Side-chain substitutions in a minibinder against a Eubacteriales protein

A proline set in a strand marks this binding site, offering its nonpolar ring between a loop tyrosine and a patch of charged residues. The target is a pyridoxamine 5'-phosphate oxidase N-terminal domain-containing protein from Eubacteriales, possibly one domain of it, and the binder is a helical minibinder of 71 residues.

Target sequence: MSKLIDFLNENKYGQIATIKNNKPVMRPFQFVFEKDGKFYFSTSNTKDVYRQLKESGVAGFAVLAKDLTWARLSGEIQFVDSLEVKEEALNNNEKARAFLKTADNPIYVLFYIHRGVASLHDRTGALIEEMEI

Starting binder: GISPEDRAFAEIIEESFDAFEEDLSPEMREANKELFEEIREALKKFKNGEITAQEFAEIFIDILKKMAGLF

The predicted pose of the binder on its target:
């Protein structure tokens, strides 16, 4: 079993980094779930983060646990149109489900990070696990 | 105090949240003003060495949980 995937499922709240005018910007963000080696996130198409993701095609995500263990993901992003996968993602996010109701809501955007690296580190920064994604 | 690395980290977080708050509508800014005050207070204490990195992380994570999905 992957300690990194377990870590992200237990520590879903962090920050996503995107590119705006060739500079990094960040905001609070939530990891949704891992499926088939893909790490999924959601947003709405009305937000600046969506435009930035669409323009650059890349993102980073970092999360810190209370014991100061930490993980990060970095790579390219791919938007997901599959209603089946979007429905599954909503089943893993009660707050989003309450707001969006259905997977075909026109503002609902699902994406994943891939073609990059995910890593888990202890509080000293030593590598615990790393995987290509 | 704190290490130069920890101070730089805190300043980056502070700048990120200031920019994030500036991008919010007046309604969203008002609705979240207490959360922005909490993170600023925690950053100040961390930068001044009044709380540990672990204590800061606990506060930071709680605030991130409250803000995630709002934006």
């Amino acid at each position: 079993m992957s300690k990194l995937i377990d870590f992200l499922n237990e520590n879903k709240y962090g920050q996503i980094a995107t590119i705006k005018n060739n500079k990094p910007v960040m905001r609070p963000f939530q990891f949704v779930f891992e499926k088939d080696g893909k790490f999924y996130f959601s947003t709405s198409n009305t937000k600046d983060v969506y435009r930035q993701l669409k323009e650059s095609g890349v993102a980073g995500f970092a999360v810190l646990a209370k014991d100061l263990t930490w993980a990060r993901l970095s790579g390219e992003i791919q938007f997901v149109d599959s209603l089946e996968v979007k429905e599954e993602a909503l089943n893993n996010n009660e707050k989003a489900r309450a707001f969006l109701k259905t997977a075909d809501n026109p503002i609902y955007v699902l994406f994943y990070i891939h073609r990059g690296v995910a890593s888990l580190h202890d509080r000293t920064g030593a590598l615990i696990e790393e995987m290509e994604i | 105090g704190i290490s130069p690395e920890d101070r730089a980290f805190a300043e980056i977080i502070e700048e990120s949240f200031d920019a994030f708050e500036e991008d919010l509508s007046p309604e969203m800014r008002e609705a979240n003003k207490e959360l922005f005050e909490e993170i600023r207070e925690a950053l100040k204490k961390f930068k001044n060495g009044e709380i540990t990195a672990q204590e800061f992380a606990e506060i930071f994570i709680d605030i991130l949980k409250k803000m995630a999905g709002l934006f």

All structures and outcomes here come from computational predictions of the interface, and none is measured.

The first variant is L64->P, in the binder's third helix, where leucine rests against target Y13, G14 and P28. Predicted binding is far weaker, and the binder cannot be placed reliably. Proline probably distorts the helix as well as removing a large hydrophobic side chain.

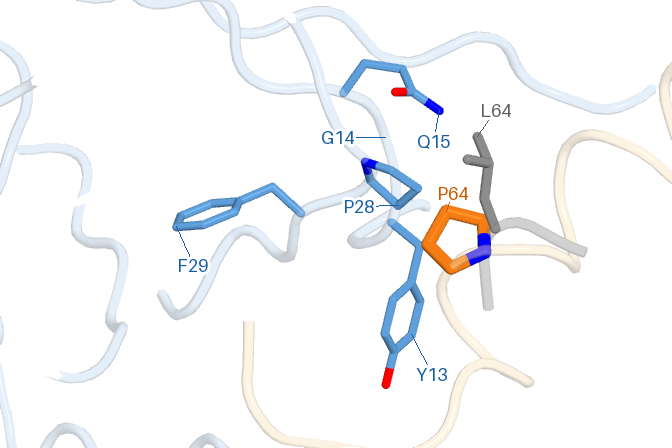
Binder L64->P near target Y13, G14 and P28, with the old side chain gray, the new one orange and target residues blue. The close-ups each come from a single predicted structure, whose polar contacts are dashed; the text goes by what most predictions agree on, which may be fewer bonds.

A19->N changes a first-helix alanine that has no consistent contact with the target. This variant ranks higher and becomes the best design so far. Asparagine hydrogen-bonds to the backbone of target M26, and elsewhere binder D62 gains a salt bridge to target K66. The likely benefit is a side chain large enough to reach the target strand.

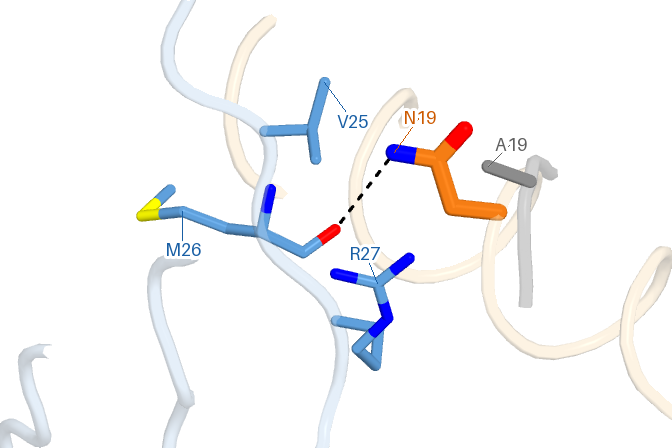
Binder A19->N beside target V25, M26 and R27, with the old binder laid onto the new pose.

I61->A shortens a third-helix residue lying against target A65 and K66. The substitution is predicted to impair binding. Alanine still touches K66 but loses A65, suggesting that isoleucine's bulk fills useful space.

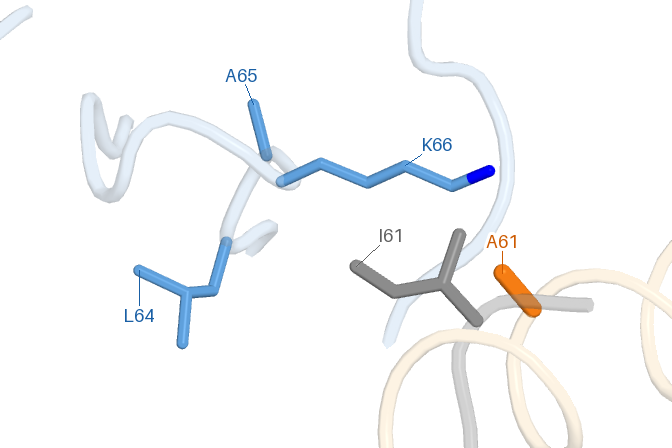
Binder I61->A beside target L64, A65 and K66.

A68->S adds a hydroxyl in the binder's terminal loop, where alanine touches target Y13 and K95. Predicted binding is about the same. Serine keeps both contacts and hydrogen-bonds to target Q30 and N93. These bonds may only repay the cost of taking the polar groups out of water.

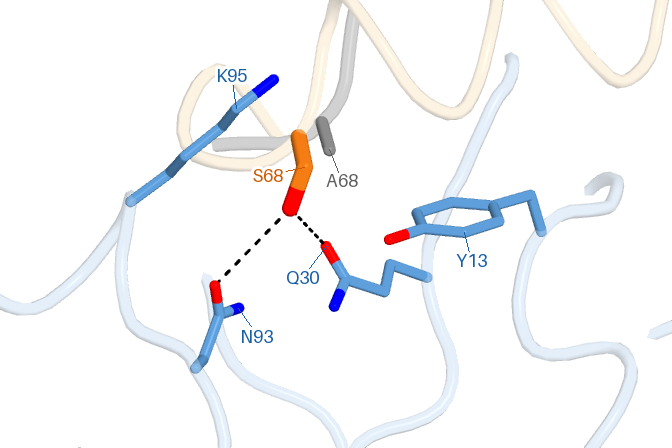
Binder A68->S among target Y13, Q30, N93 and K95.

D23->S replaces a first-helix aspartate that sits against target K47 and D48 and hydrogen-bonds to the backbone of D48 and V49, close to D48's negative charge. The variant ranks lower. Serine makes no lasting target contact, probably because it is too short to reach those backbone groups and lacks the charge that attracts them.

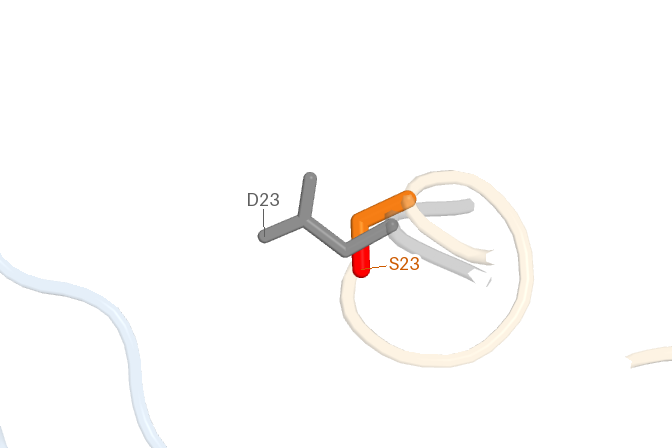
Binder D23->S, with the old binder laid onto the new pose and no target residue close enough to draw.

L64->A trims the binder leucine that covers target Y13 and P28. This is predicted to be harmful. Alanine only grazes the two rings, and binder F71 also loses its contact with Y13. Since alanine suits a helix well, the loss points to a need for hydrophobic bulk here.

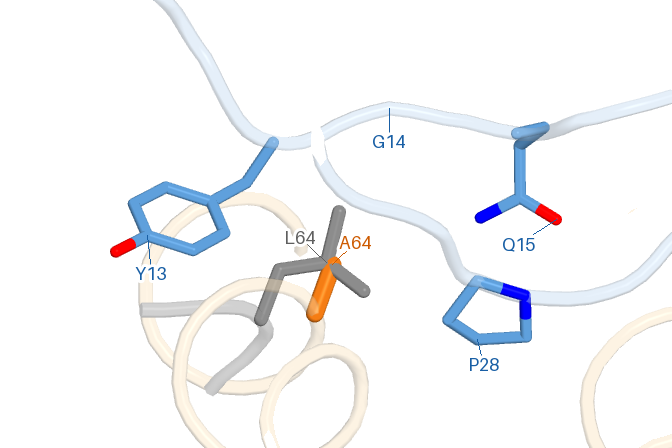
Binder L64->A near target Y13, G14, Q15 and P28.

D62->E lengthens the third-helix acid that forms a salt bridge with target K66. The ranking hardly moves. Glutamate makes the same bridge, presumably because the flexible lysine can accommodate either length.

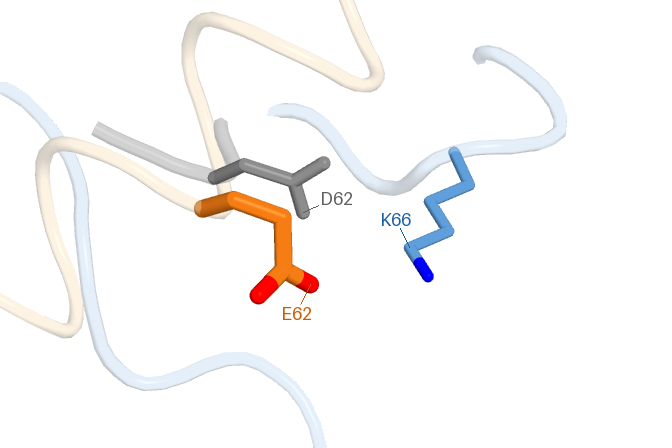
Binder D62->E beside target K66.

F60->Q puts a polar amide in place of a third-helix ring that only brushes target Q15. Predicted binding is stronger, and this substitution joins A19->N in the best design so far. Glutamine also makes only glancing contact with Q15, so the contacts do not explain the gain.

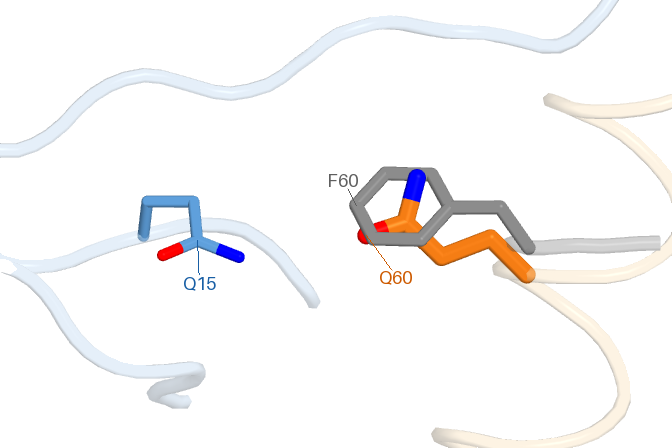
Binder F60->Q beside target Q15.

F17->R exchanges a first-helix phenylalanine resting on target P28 for a long, charged side chain. The variant ranks lower. Arginine scarcely reaches the proline. Aromatic faces pack well against proline rings, and losing that pairing is the likely cost.

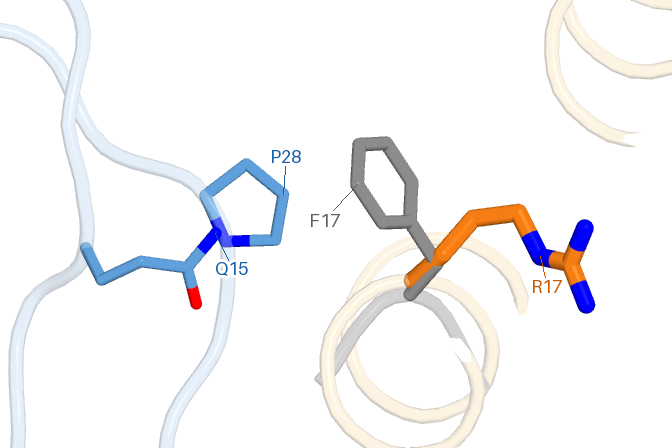
Binder F17->R near target Q15 and P28.

D23->K reverses the charge of the binder aspartate, which now forms a salt bridge with target R27, touches K47 and D48, and bonds to the D48 backbone. The substitution is predicted to be very harmful, and no dependable pose emerges. Although lysine might seem a good partner for target D48, it cannot accept backbone hydrogen bonds and would probably be repelled by R27 and K47.

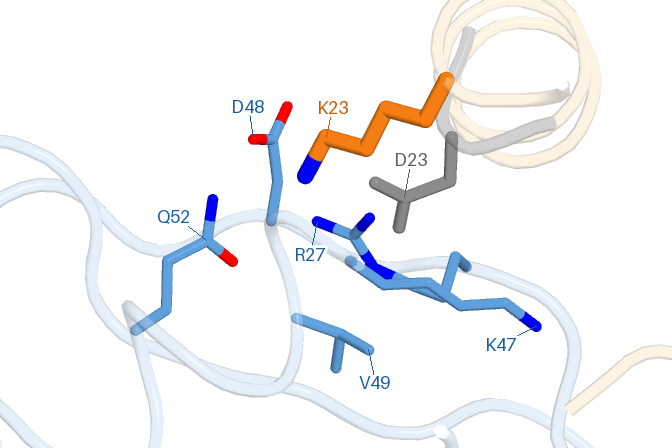
Binder D23->K laid onto the earlier design's pose, near target R27, K47, D48 and V49.

F20->I alters the other first-helix phenylalanine lying on target P28. Predicted binding is weaker. Isoleucine touches target R27 and P28, but the pose shifts, separating binder S16 from target M26 and R27, and binder F17 from P28. A side chain that branches next to the backbone may fit this space poorly.

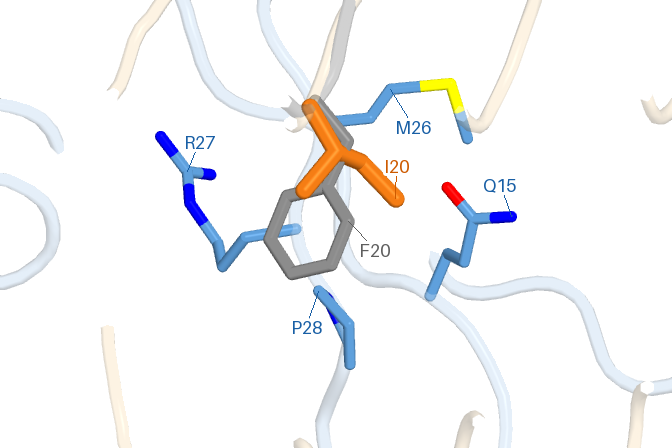
Binder F20->I near target Q15, M26, R27 and P28, with the old binder laid onto the new pose.

I12->M swaps one hydrophobic residue for another where the first helix meets target M26. The change is predicted to be harmless, though it brings no gain. Methionine keeps the contact, suggesting that the exact shape matters little here.

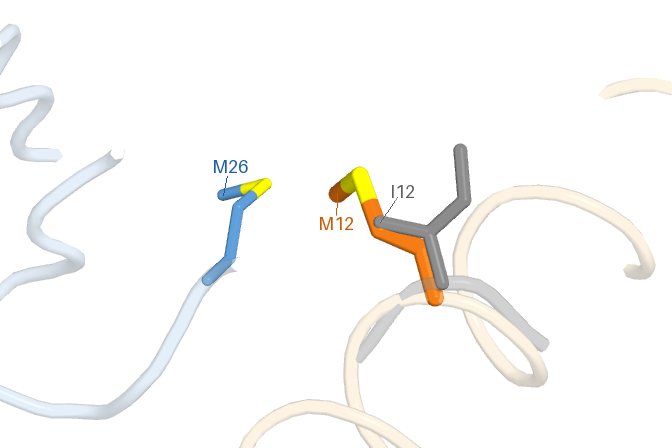
Binder I12->M beside target M26.

E58->D shortens a third-helix glutamate that lies along target K66. This variant ranks lower. Aspartate keeps the contact and adds a salt bridge to that lysine, but binder I61 loses target A65, and binder S16 loses target M26 and R27. The new charge pair may come at the expense of better packing elsewhere.

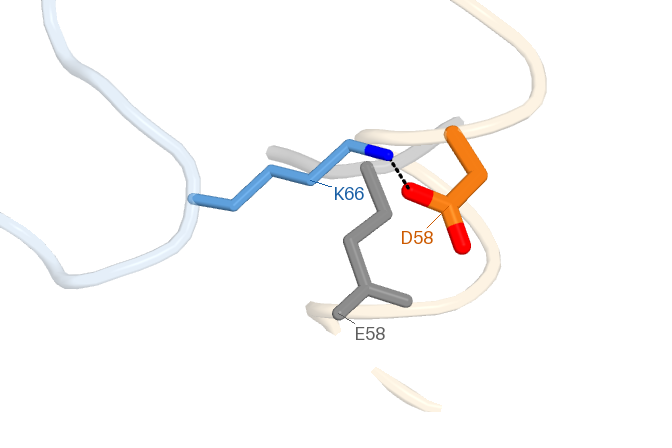
Binder E58->D beside target K66.

D23->N places a neutral amide of similar shape where the binder aspartate meets target R27, K47 and D48. It is predicted to impair binding severely. Asparagine leaves that patch and merely skims target K20, while binder S16 and F17 lose their packing against target M26 to P28. Because size barely changes, the negative charge appears to be what holds this position in place.

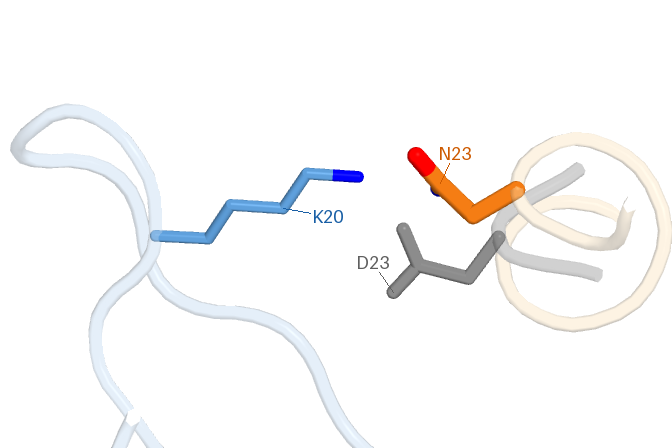
Binder D23->N near target K20, with the old binder laid onto the new pose.

S16->F enlarges a first-helix serine that hydrogen-bonds to target Q15 and sits against M26 and R27. Predicted binding weakens. Phenylalanine touches all of these and target P28, but the binder shifts, losing the bond from its N19 to target M26 and the contact of its F17 with P28. The ring probably needs more room than the original pose allows.

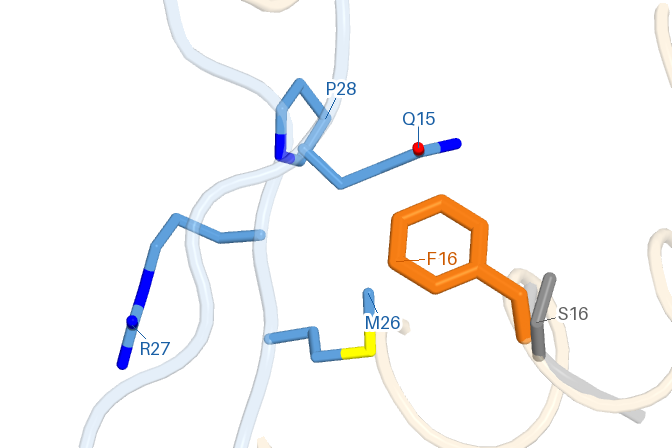
Binder S16->F among target Q15, M26, R27 and P28, with the old binder laid onto the new pose.

F20->M replaces the binder ring on target P28 with a flexible hydrophobic chain. The variant ranks about level with the best design so far. Methionine stays on the proline. Set beside the isoleucine result, this suggests that the position can do without an aromatic ring if the side chain is nonpolar and unbranched near the backbone.

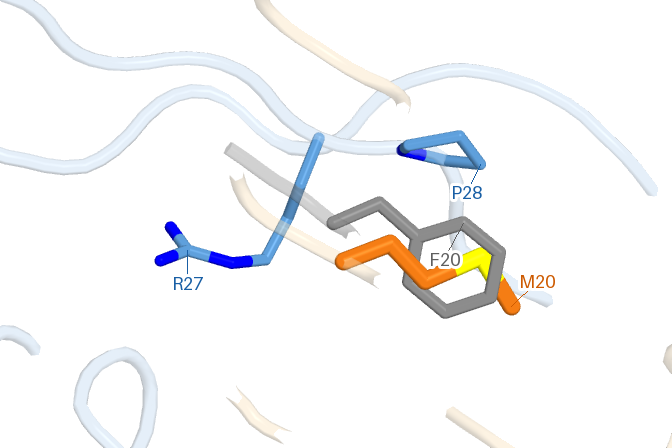
Binder F20->M beside target R27 and P28.

A57->V enlarges a third-helix alanine that lies just within reach of target L64, A65 and L68. Predicted binding is far stronger, and the substitution is carried forward with A19->N and F60->Q. Valine settles against both target leucines, while binder F9 gains contact with target L64 and binder M28 with target F99. The added methyl groups probably fill a hydrophobic gap.

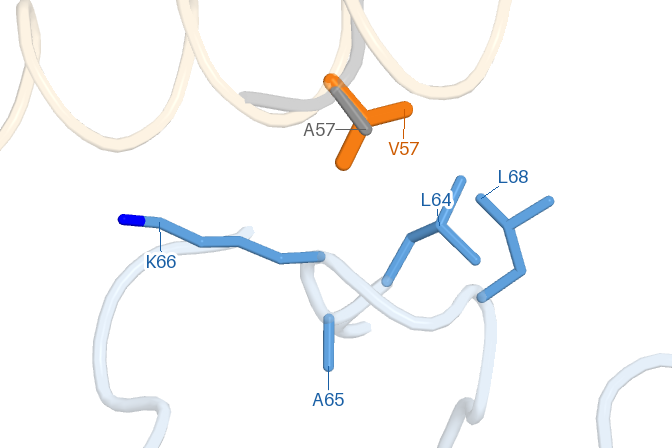
Binder A57->V near target L64, A65, K66 and L68.

N19->V replaces the binder asparagine that hydrogen-bonds to the backbone of target M26. Predicted binding is essentially unchanged, and asparagine stays. Valine rests against target V25 and R27 instead, so packing on this strand seems able to stand in for the hydrogen bond.

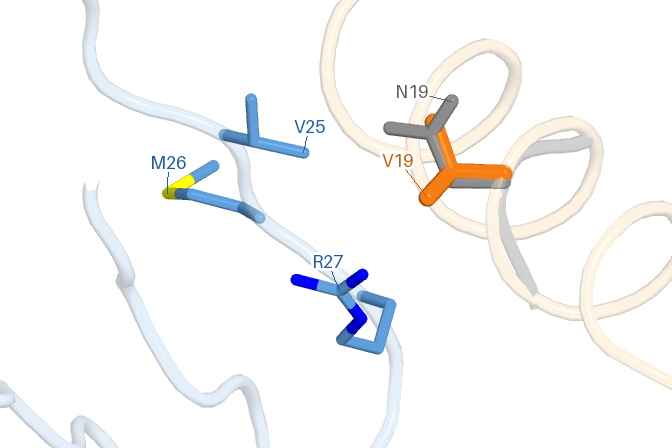
Binder N19->V beside target V25, M26 and R27.

D23->P substitutes proline for the binder aspartate that touches target K47 and D48 and bonds to the backbone of D48 and V49. The variant ranks far lower. Proline makes only faint contact with D48, and binder S16 and M28 lose packing too. The missing carboxylate is a likely cause, perhaps compounded by strain in the helix.

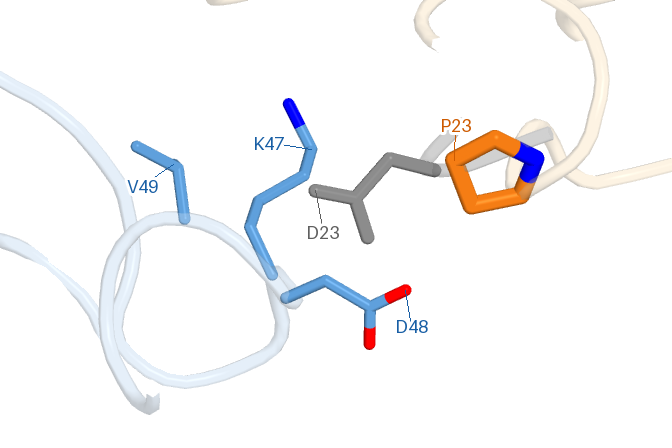
Binder D23->P near target K47, D48 and V49.

The best design overall carries A19->N/A57->V/F60->Q. It ranks far higher than the start, and its interface is predicted with confidence.

Final binder: GISPEDRAFAEIIEESFDNFEEDLSPEMREANKELFEEIREALKKFKNGEITAQEFVEIQIDILKKMAGLF

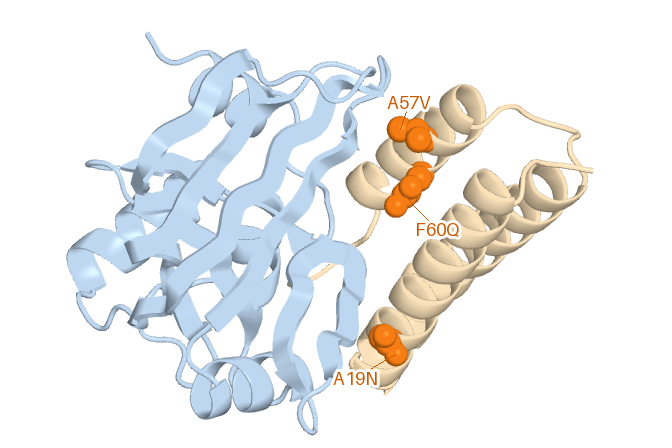
The final complex, with the target pale blue, the binder pale orange and the side chains of A19->N/A57->V/F60->Q as orange spheres.

The predictions favor a binder that covers the target's nonpolar surfaces with well-fitted hydrophobic side chains. Binder F17, F20 and L64 surround target P28, with L64 also reaching Y13, and methionine serves about as well at position 20. Binder V57 meets target L64 and L68, and binder I61 covers target A65 and K66. In the final model, binder L70 also lies against target F99 and L100, and binder F71 against target Y13 and F29, though no variant tests either position.

Among the binder's polar positions, the predictions favor aspartate at 23 over every alternative tried, probably because its carboxylate suits the backbone at the start of a target helix and the basic residues nearby. They favor the small serine over a bulky ring at 16, a side chain that reaches the target strand at 19, and glutamate over aspartate at 58, while either acid serves at 62. Glutamine is preferred to phenylalanine at 60, for reasons the contacts leave open.

The predictions argue against proline at binder positions 23 and 64, alanine at 61 or 64, arginine at 17, and branching next to the backbone at 20. They also caution against judging a substitution by its own new contacts, since an added salt bridge or a larger ring can come with lost packing elsewhere in the interface.